The target was the growth inhibitor PemK.

Target sequence: MIRGEIWTVAGGVYTTKTRPAVIVQDGLFDATLSVVVAPMTSHLLDAPLMRIRIPAGEGGLSGLDRDSDVMVDKLTAVRRSNVLARVGRLTSEQLVEVERSLMAFLGLAR

Starting binder: MSERERRLVRLAIEFDEEALELQEEAARRDREERGADDDDDDALWNRPRIVMTPARAGGGSPEPVVTIRTRHPEIARRARRLFEEALRRLQ

Predicted structure:
């Protein structure tokens, strides 16, 4: 699991459904039982504050069937055992957008 | 890896397991109150969150922060105490 990759995450105790998420945790912290992810949704909103749109099939890198939003305001810690399969990755430009939004959301952008 | 980075990693590890357990306890309580099935996108990702984010902000020394989102105030208090105790033990 590497930051910027898109993986399917099992719902565990939360839901029976499996959903895509972006790995946002740095490799420095690989020894934790959990990994912090930014969830993704295909329920697109027209006011995308703190959401980064990832088009379906663009460049083939995301591996997603539908246009999706990365929700940087809903960072979630998930058990590594619930991170199932890699479906793709963000492009470098998309990852920069996600990182900028995270820094702003977390108060790290100066 | 710096000594400070080693301390942050230890803090993350010490906080992590108990934080996951509290997060899952909050989720179990929520399901008991709502029922088992919820197909709403908000419900799927509107779950309890107890997340520590190690910060490497510019300016001063990096500081970890914790985000606690739960409908259960007693779980929120336990999570905050857990975080604060872990910080004290690693100083």
């Amino acid at each position: 699991m590497i930051r910027g990759e898109i993986w399917t995450v099992a719902g565990g105790v939360y839901t029976t459904k499996t959903r895509p998420a972006v790995i946002v945790q740095d490799g420095l912290f690989d020894a934790t039982l959990s990994v912090v992810v930014a969830p993704m949704t295909s329920h697109l909103l027209d006011a995308p504050l703190m959401r980064i749109r990832i088009p379906a099939g663009e460049g083939g890198l995301s591996g997603l069937d539908r246009d999706s939003d990365v929700m940087v305001d809903k960072l979630t810690a998930v058990r590594r055992s619930n991170v199932l399969a890699r479906v793709g990755r963000l492009t470098s430009e998309q990852l920069v957008e996600v990182e900028r939004s995270l820094m702003a959301f977390l108060g790290l952008a100066r | 890896m710096s000594e400070r980075e080693r301390r942050l990693v230890r803090l993350a590890i010490e906080f992590d397991e108990e934080a996951l357990e509290l997060q899952e306890e909050a989720a179990r309580r929520d399901r008991e109150e709502r029922g088992a099935d919820d197909d709403d996108d908000d419900a799927l990702w509107n779950r309890p969150r107890i997340v520590m984010t190690p910060a490497r902000a510019g300016g001063g020394s990096p500081e970890p922060v914790v985000t606690i989102r739960t409908r259960h105030p007693e779980i929120a208090r336990r999570a905050r105490r857990l975080f604060e105790e872990a910080l004290r033990r690693l100083q």

All structures here, and every verdict on whether a change helped or hurt binding, came from computation; nothing was measured in a laboratory.

The first substitution was L20E, in the binder's first helix. L20 lay against the target's L33, S34 and R79. The L20E mutant was computed to be a far poorer binder, so the starting design remained the baseline. The model gave no pose clear enough to show what E20 touched. A likely reason is that a charged side chain was a poor replacement for a nonpolar one beside L33, even with the positive R79 close by.

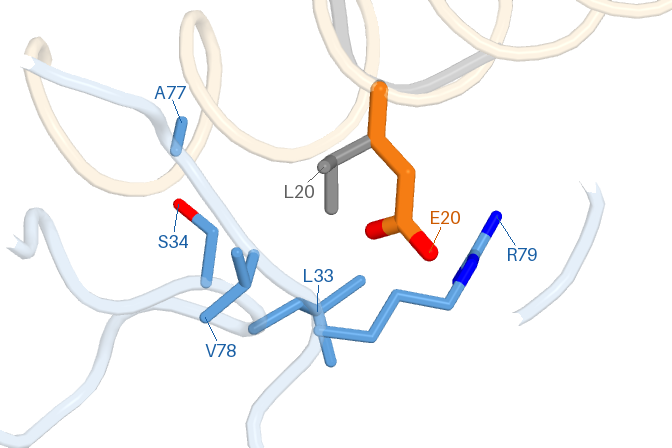
L20E, with the old side chain in gray, the new one in orange and the target's L33, S34, A77, V78 and R79 in blue. The close-ups each come from a single predicted structure, whose polar contacts are dashed; a bond that most other predictions lack is treated as absent in the text.

Next came A55Q, in the binder's first strand, where the small A55 only grazed the target's L108. This mutant was less likely to bind, by the model, and the baseline did not change. Q55 did rest against L108, and the binder's V51 gained contact with A77, while the binder's E5 lost L28. More contact was evidently not enough; perhaps a polar amide was a poor match for a leucine.

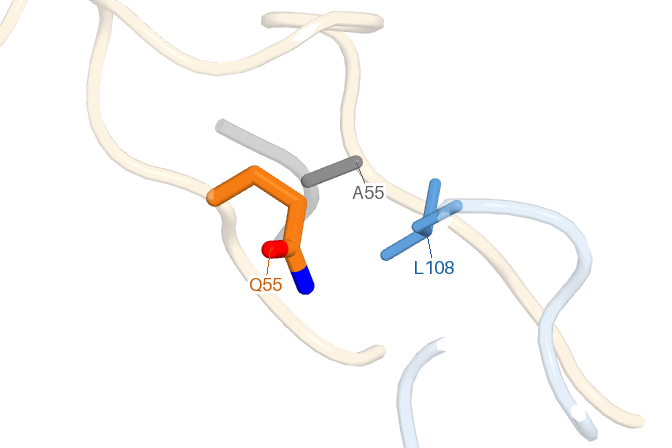
A55Q beside the target's L108.

T53I was made in the same strand. T53 sat against the target's L106. The substitution was predicted to be harmless, about level with the baseline, which was kept. I53 held L106 and added L75, as a larger nonpolar side chain might. Elsewhere, the binder's M1 and E5 let go of L28 and its D16 no longer packed against L33, so gains and losses may have roughly cancelled.

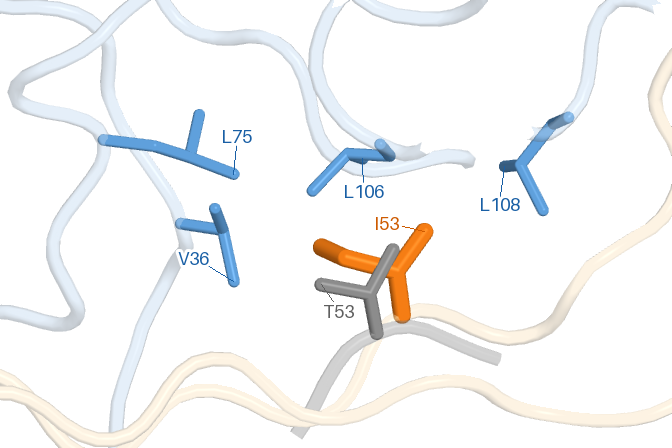
T53I near the target's V36, L75, L106 and L108.

W45E replaced a tryptophan in the loop after the binder's second helix. W45 covered the target's R19, P39 and M71. Despite the drastic change in chemistry, the mutant was predicted to bind about as well as the baseline, and it was not carried forward. The binder shifted on the target, and E45 formed a salt bridge with K74. The binder's D37 and D39 gained contacts with Y14 and T15 respectively, while M1, E5 and D16 lost packing on L28 or L33. The new pairing of opposite charges may have made up for the lost aromatic surface, but the shift makes this uncertain.

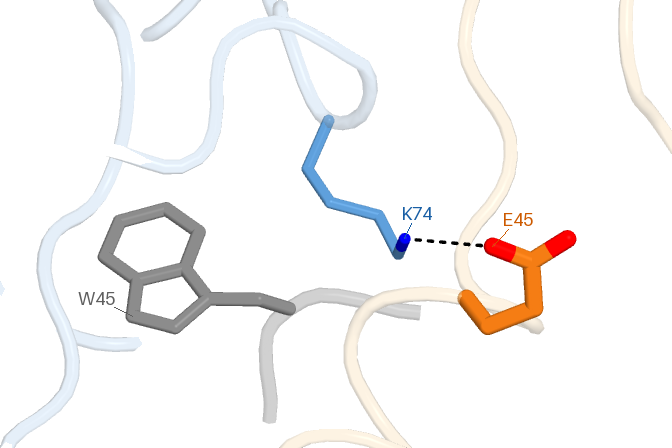
W45E near the target's K74, with the old binder laid onto the new pose.

E24M returned to the first helix, where E24 packed on the target's V13 and R79 and formed a salt bridge with R79. The mutant was a poorer predicted binder, and the baseline stood. M24 hardly met either residue. The binder's R31 gained a hydrogen bond to the backbone of Y14, but L20 lost S34. The simplest explanation is that methionine, having no charge, could not replace the salt bridge.

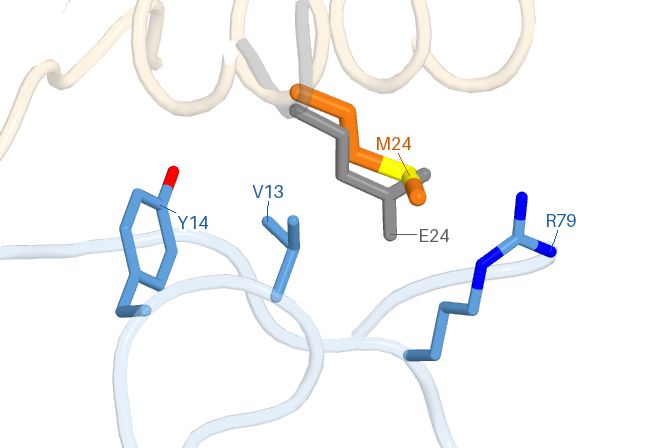
E24M near the target's V13, Y14 and R79.

In R47N, the altered residue lay in the loop leading into the binder's first strand, where R47 packed on the target's Y14. The substitution was computed to be unfavorable, leaving the baseline in place. N47 still touched Y14, and the binder's D39 picked up a hydrogen bond to T16, but the neighboring P48 lost its own contact with Y14. Asparagine is shorter than arginine and probably covered less of the tyrosine.

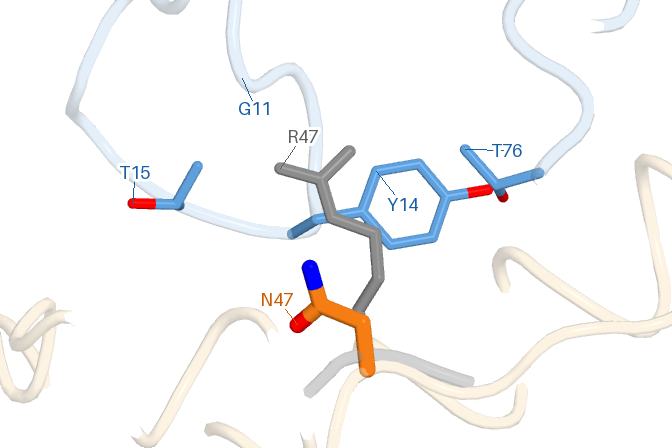
R47N near the target's G11, Y14, T15 and T76.

L44A trimmed a side chain in the binder's second helix. L44 packed on the target's T15 and R19. This mutant was a better predicted binder, and it became the new baseline. A44 scarcely reached T15 or R19; the binder's P54 gained L108, while P48 lost Y14. The contacts alone do not account for the improvement, though a bulky nonpolar side chain may have been poorly suited to a polar threonine and a charged arginine.

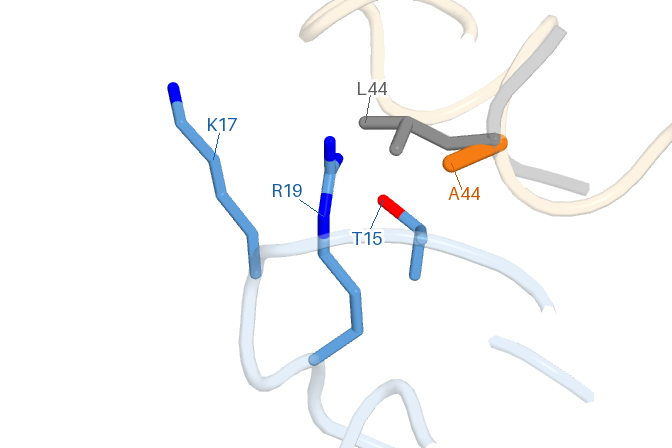
L44A near the target's T15, K17 and R19.

With A44 in place, D41E was tried in the same helix. D41 made a salt bridge with the target's R19, packed on R19 and T41, and hydrogen-bonded to both the side chain and the backbone of S42. The substitution was predicted to make little difference, so D41 stayed. E41 lost the salt bridge but kept the hydrogen bonds to S42 and added one to T41; the binder's P54 lost L108. Since glutamate keeps the negative charge and is only slightly longer, a small effect is unsurprising.

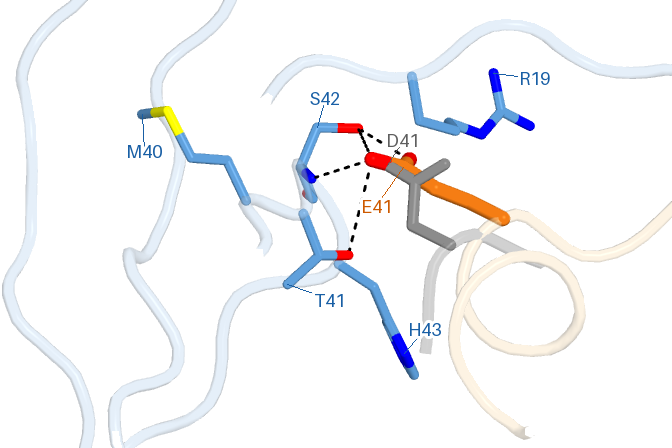
D41E near the target's R19, M40, T41, S42 and H43.

A57L enlarged a loop residue just beyond the binder's first strand; A57 had no steady contact with the target. The mutant was less likely to bind, by the model, and was set aside. L57 merely brushed M103 and L108. Meanwhile the binder's P54 moved from L108 to F29, and D41 lost its hydrogen bonds to S42. The added bulk seems to have bought little contact while disturbing its surroundings.

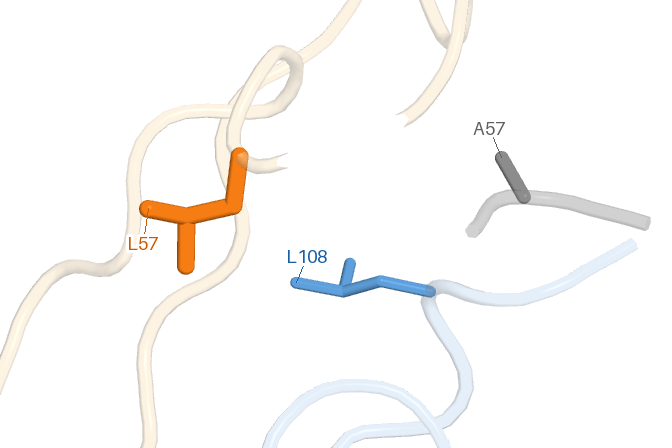
A57L near the target's L108, with the old binder laid onto the new pose.

V9I was a subtler change, in the first helix, where V9 packed on the target's L28 and F29. It was predicted to be harmful, and V9 was retained. I9 touched the same two residues. The backbone of the binder's D40 gained a hydrogen bond to R19 and P54 reached F29, but M1 and E5 lost L28, and D16 lost its packing on L33. Isoleucine is slightly larger than valine, so crowding is one possible cause.

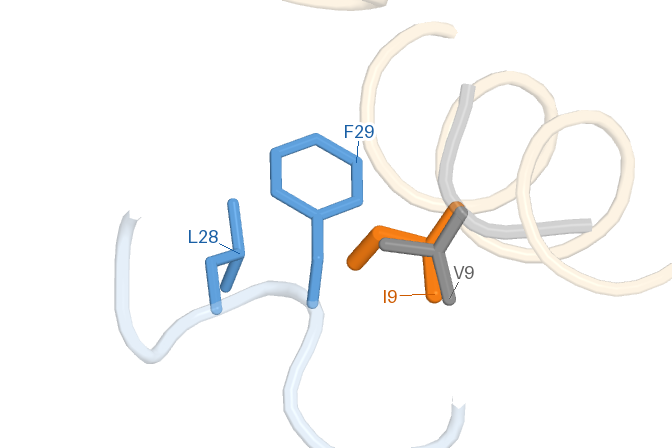
V9I near the target's L28 and F29.

R56H lay in the loop after the first strand. R56 packed on the target's R110 although both carry positive charge. Relieving that repulsion might look attractive, yet the mutant was computed to be a poorer binder, and the baseline was unchanged. H56 found no steady contact. The binder's P54 swapped L108 for F29, P62 also lost L108, and R49 lost a hydrogen bond to the backbone of L75. The loss of packing by the longer arginine may have outweighed any relief from like charges.

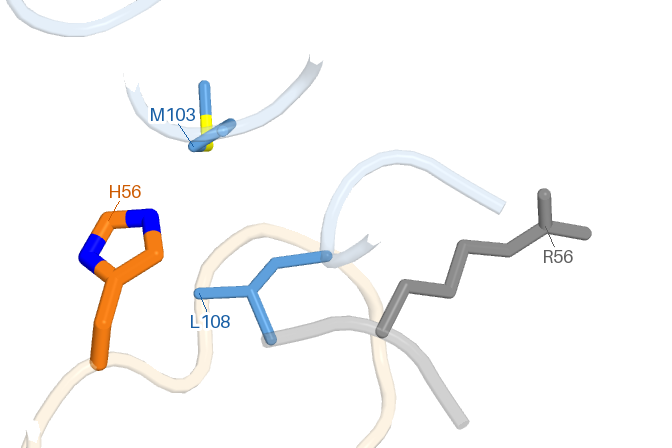
R56H near the target's M103 and L108, with the old binder laid onto the new pose.

R49S shortened a side chain in the first strand. R49 packed on the target's K74 and T76 and hydrogen-bonded to the backbone of L75. The outcome was nearly neutral by prediction, and R49 remained. S49 kept the hydrogen bond and T76 but gave up K74. The binder's R69 then packed on K74 and bonded to the backbone of L75, which may have compensated. P54 again exchanged L108 for F29, D41 lost its hydrogen bond to the S42 side chain, and R56 was no longer close to R110.

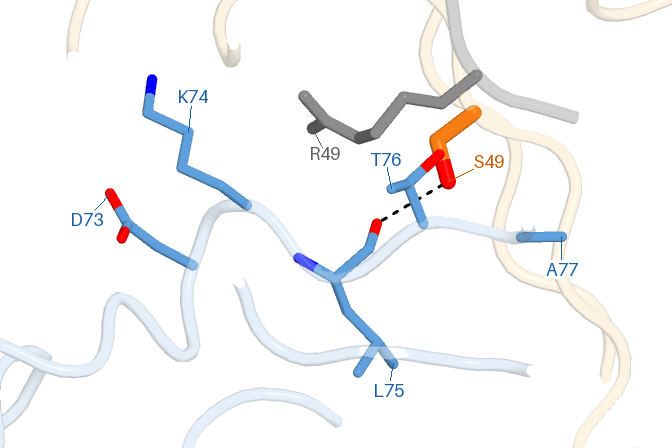
R49S near the target's D73, K74, L75, T76 and A77.

Q23F exchanged a polar residue in the first helix for an aromatic one. Q23 packed on the target's Y14 and hydrogen-bonded both to it and to the backbone of A77. The mutant was a far poorer predicted binder, and Q23 was kept. F23 only skimmed Y14. The binder's V51 gained L75, but L8 lost F29, D16 lost L33 and D41 lost a hydrogen bond to S42. Phenylalanine's side chain cannot form the hydrogen bonds that glutamine made, which probably mattered here.

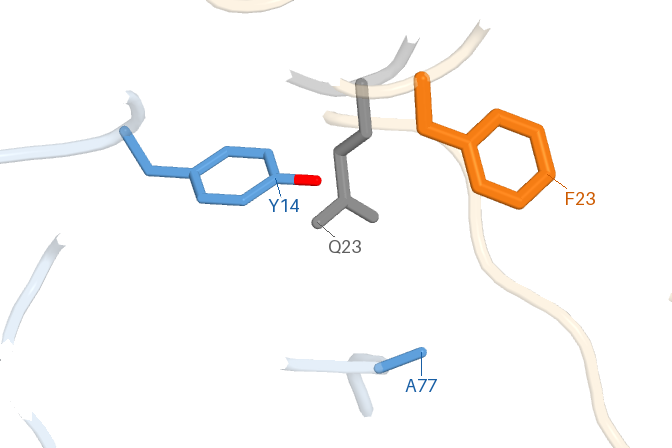
Q23F near the target's Y14 and A77.

D40E lengthened an acidic side chain in the second helix; D40 had only light contact with the target's R19 and H43. The substitution was computed to be favorable, and it joined L44A in the baseline. E40 itself had no steady contact. Instead, the binder's D42 packed on T15 and R19 and formed a salt bridge with R19, while D41 gave up its own salt bridge there, its packing on T41 and its hydrogen bond to the backbone of S42. One acidic partner for R19 had replaced another, so the contacts do not clearly explain the gain.

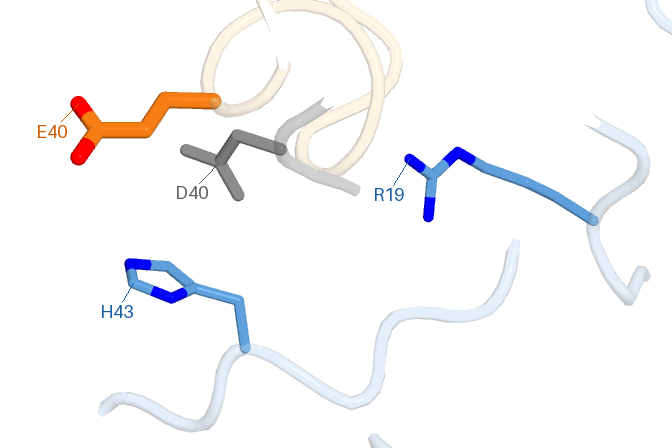
D40E near the target's R19 and H43.

E5I placed a nonpolar residue near the start of the first helix, where E5 packed on the target's L28. Chemistry might suggest a good match, but the mutant was predicted to bind far less well, and E5 stayed. I5 hardly touched L28. The binder's M1 also lost L28, L20 lost L33 and D42 lost T15, although D41 regained its salt bridge with R19. These changes do not fully explain so large a drop.

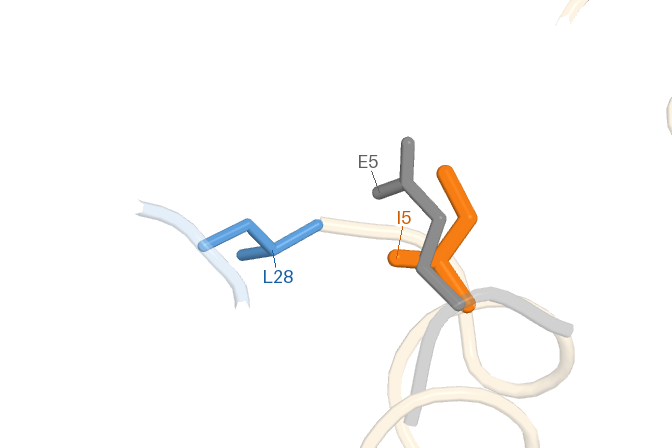
E5I near the target's L28.

W45L revisited the tryptophan, which in the current baseline packed on the target's V9, R19, A21, P39, M71 and T76 and hydrogen-bonded to the backbone of M40. This mutant was far less likely to bind, by the model, and W45 was retained. The binder shifted, and L45 kept only M71. D41 formed a salt bridge with K17 and P54 reached F29, but E5 lost L28, while D16 and L20 lost L33. Leucine is nonpolar but smaller, and its side chain cannot hydrogen-bond, so it probably could not fill the tryptophan's role.

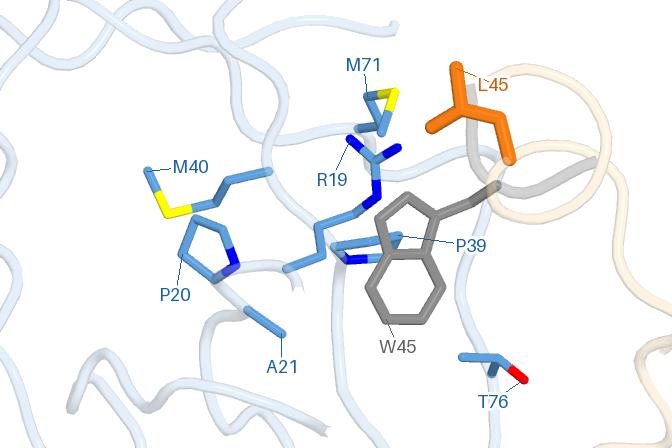
W45L near the target's R19, P20, A21, P39, M40, M71 and T76.

W45F tested an aromatic replacement against those same tryptophan contacts. It too was computed to be strongly unfavorable, leaving the baseline as it was. F45 packed on T41, H43 and M71, and its backbone hydrogen-bonded to K74. The binder's P54 gained F29, but L8 lost F29, D39 lost a salt bridge with K17 and D42 lost T15. Being aromatic was apparently not enough: phenylalanine is smaller than tryptophan and lacks its hydrogen-bonding group.

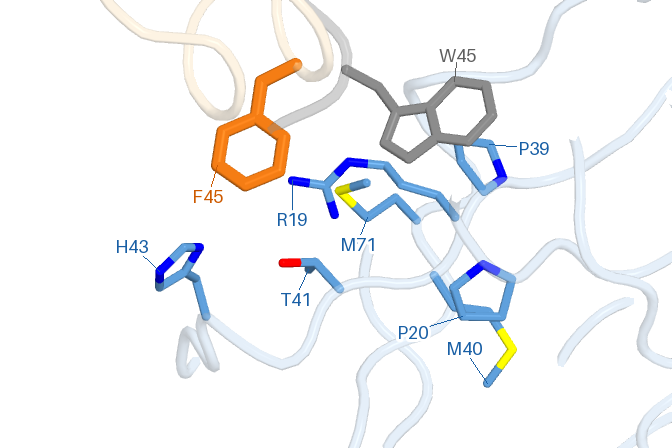
W45F near the target's R19, P20, P39, M40, T41, H43 and M71.

The overall best was therefore the starting binder carrying L44A + D40E, computed to be far better than the design it came from.

Final design: MSERERRLVRLAIEFDEEALELQEEAARRDREERGADDDEDDAAWNRPRIVMTPARAGGGSPEPVVTIRTRHPEIARRARRLFEEALRRLQ

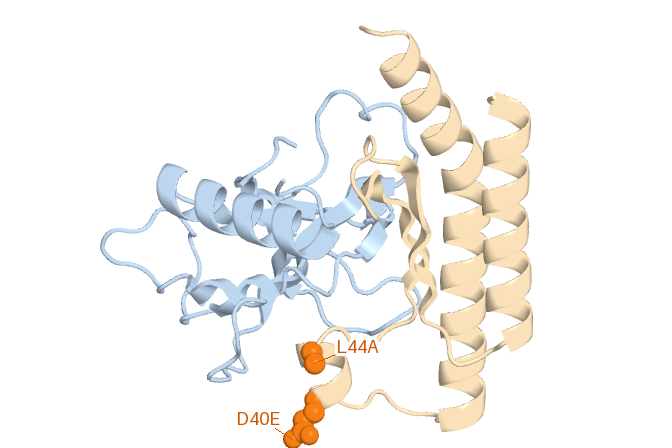
The whole final complex, with the target in pale blue, the binder in pale orange and the side chains that differ from the start as orange spheres.

For this target, the predictions favor a first helix whose nonpolar residues fit closely: V9 against the target's L28 and F29, and L20 against L33. Neither a slightly larger side chain at 9 nor a charge at 20 was tolerated well. The same helix needs polar groups at set places: Q23 to hydrogen-bond with Y14 and the backbone of A77, and E24 to pair with R79. E5 is also best left alone, though the reason is unclear.

W45 is a large aromatic anchor in the final design, and neither leucine nor phenylalanine replaced it. Glutamate was tolerated there in the starting design, but in a shifted pose, so that lesson depends on context. In the second helix, the predictions favor a small residue at 44 and acidic residues nearby, within reach of R19 and K17; glutamate was preferred at 40 and made little difference at 41.

Arginine is favored at 47 and 56, whereas 49 and 53 accept some change. Small residues suit 55 and 57, near L108. The main things to avoid are extra bulk at the edges, lost hydrogen bonds or charge pairs, and the assumption that more contact always means better predicted binding.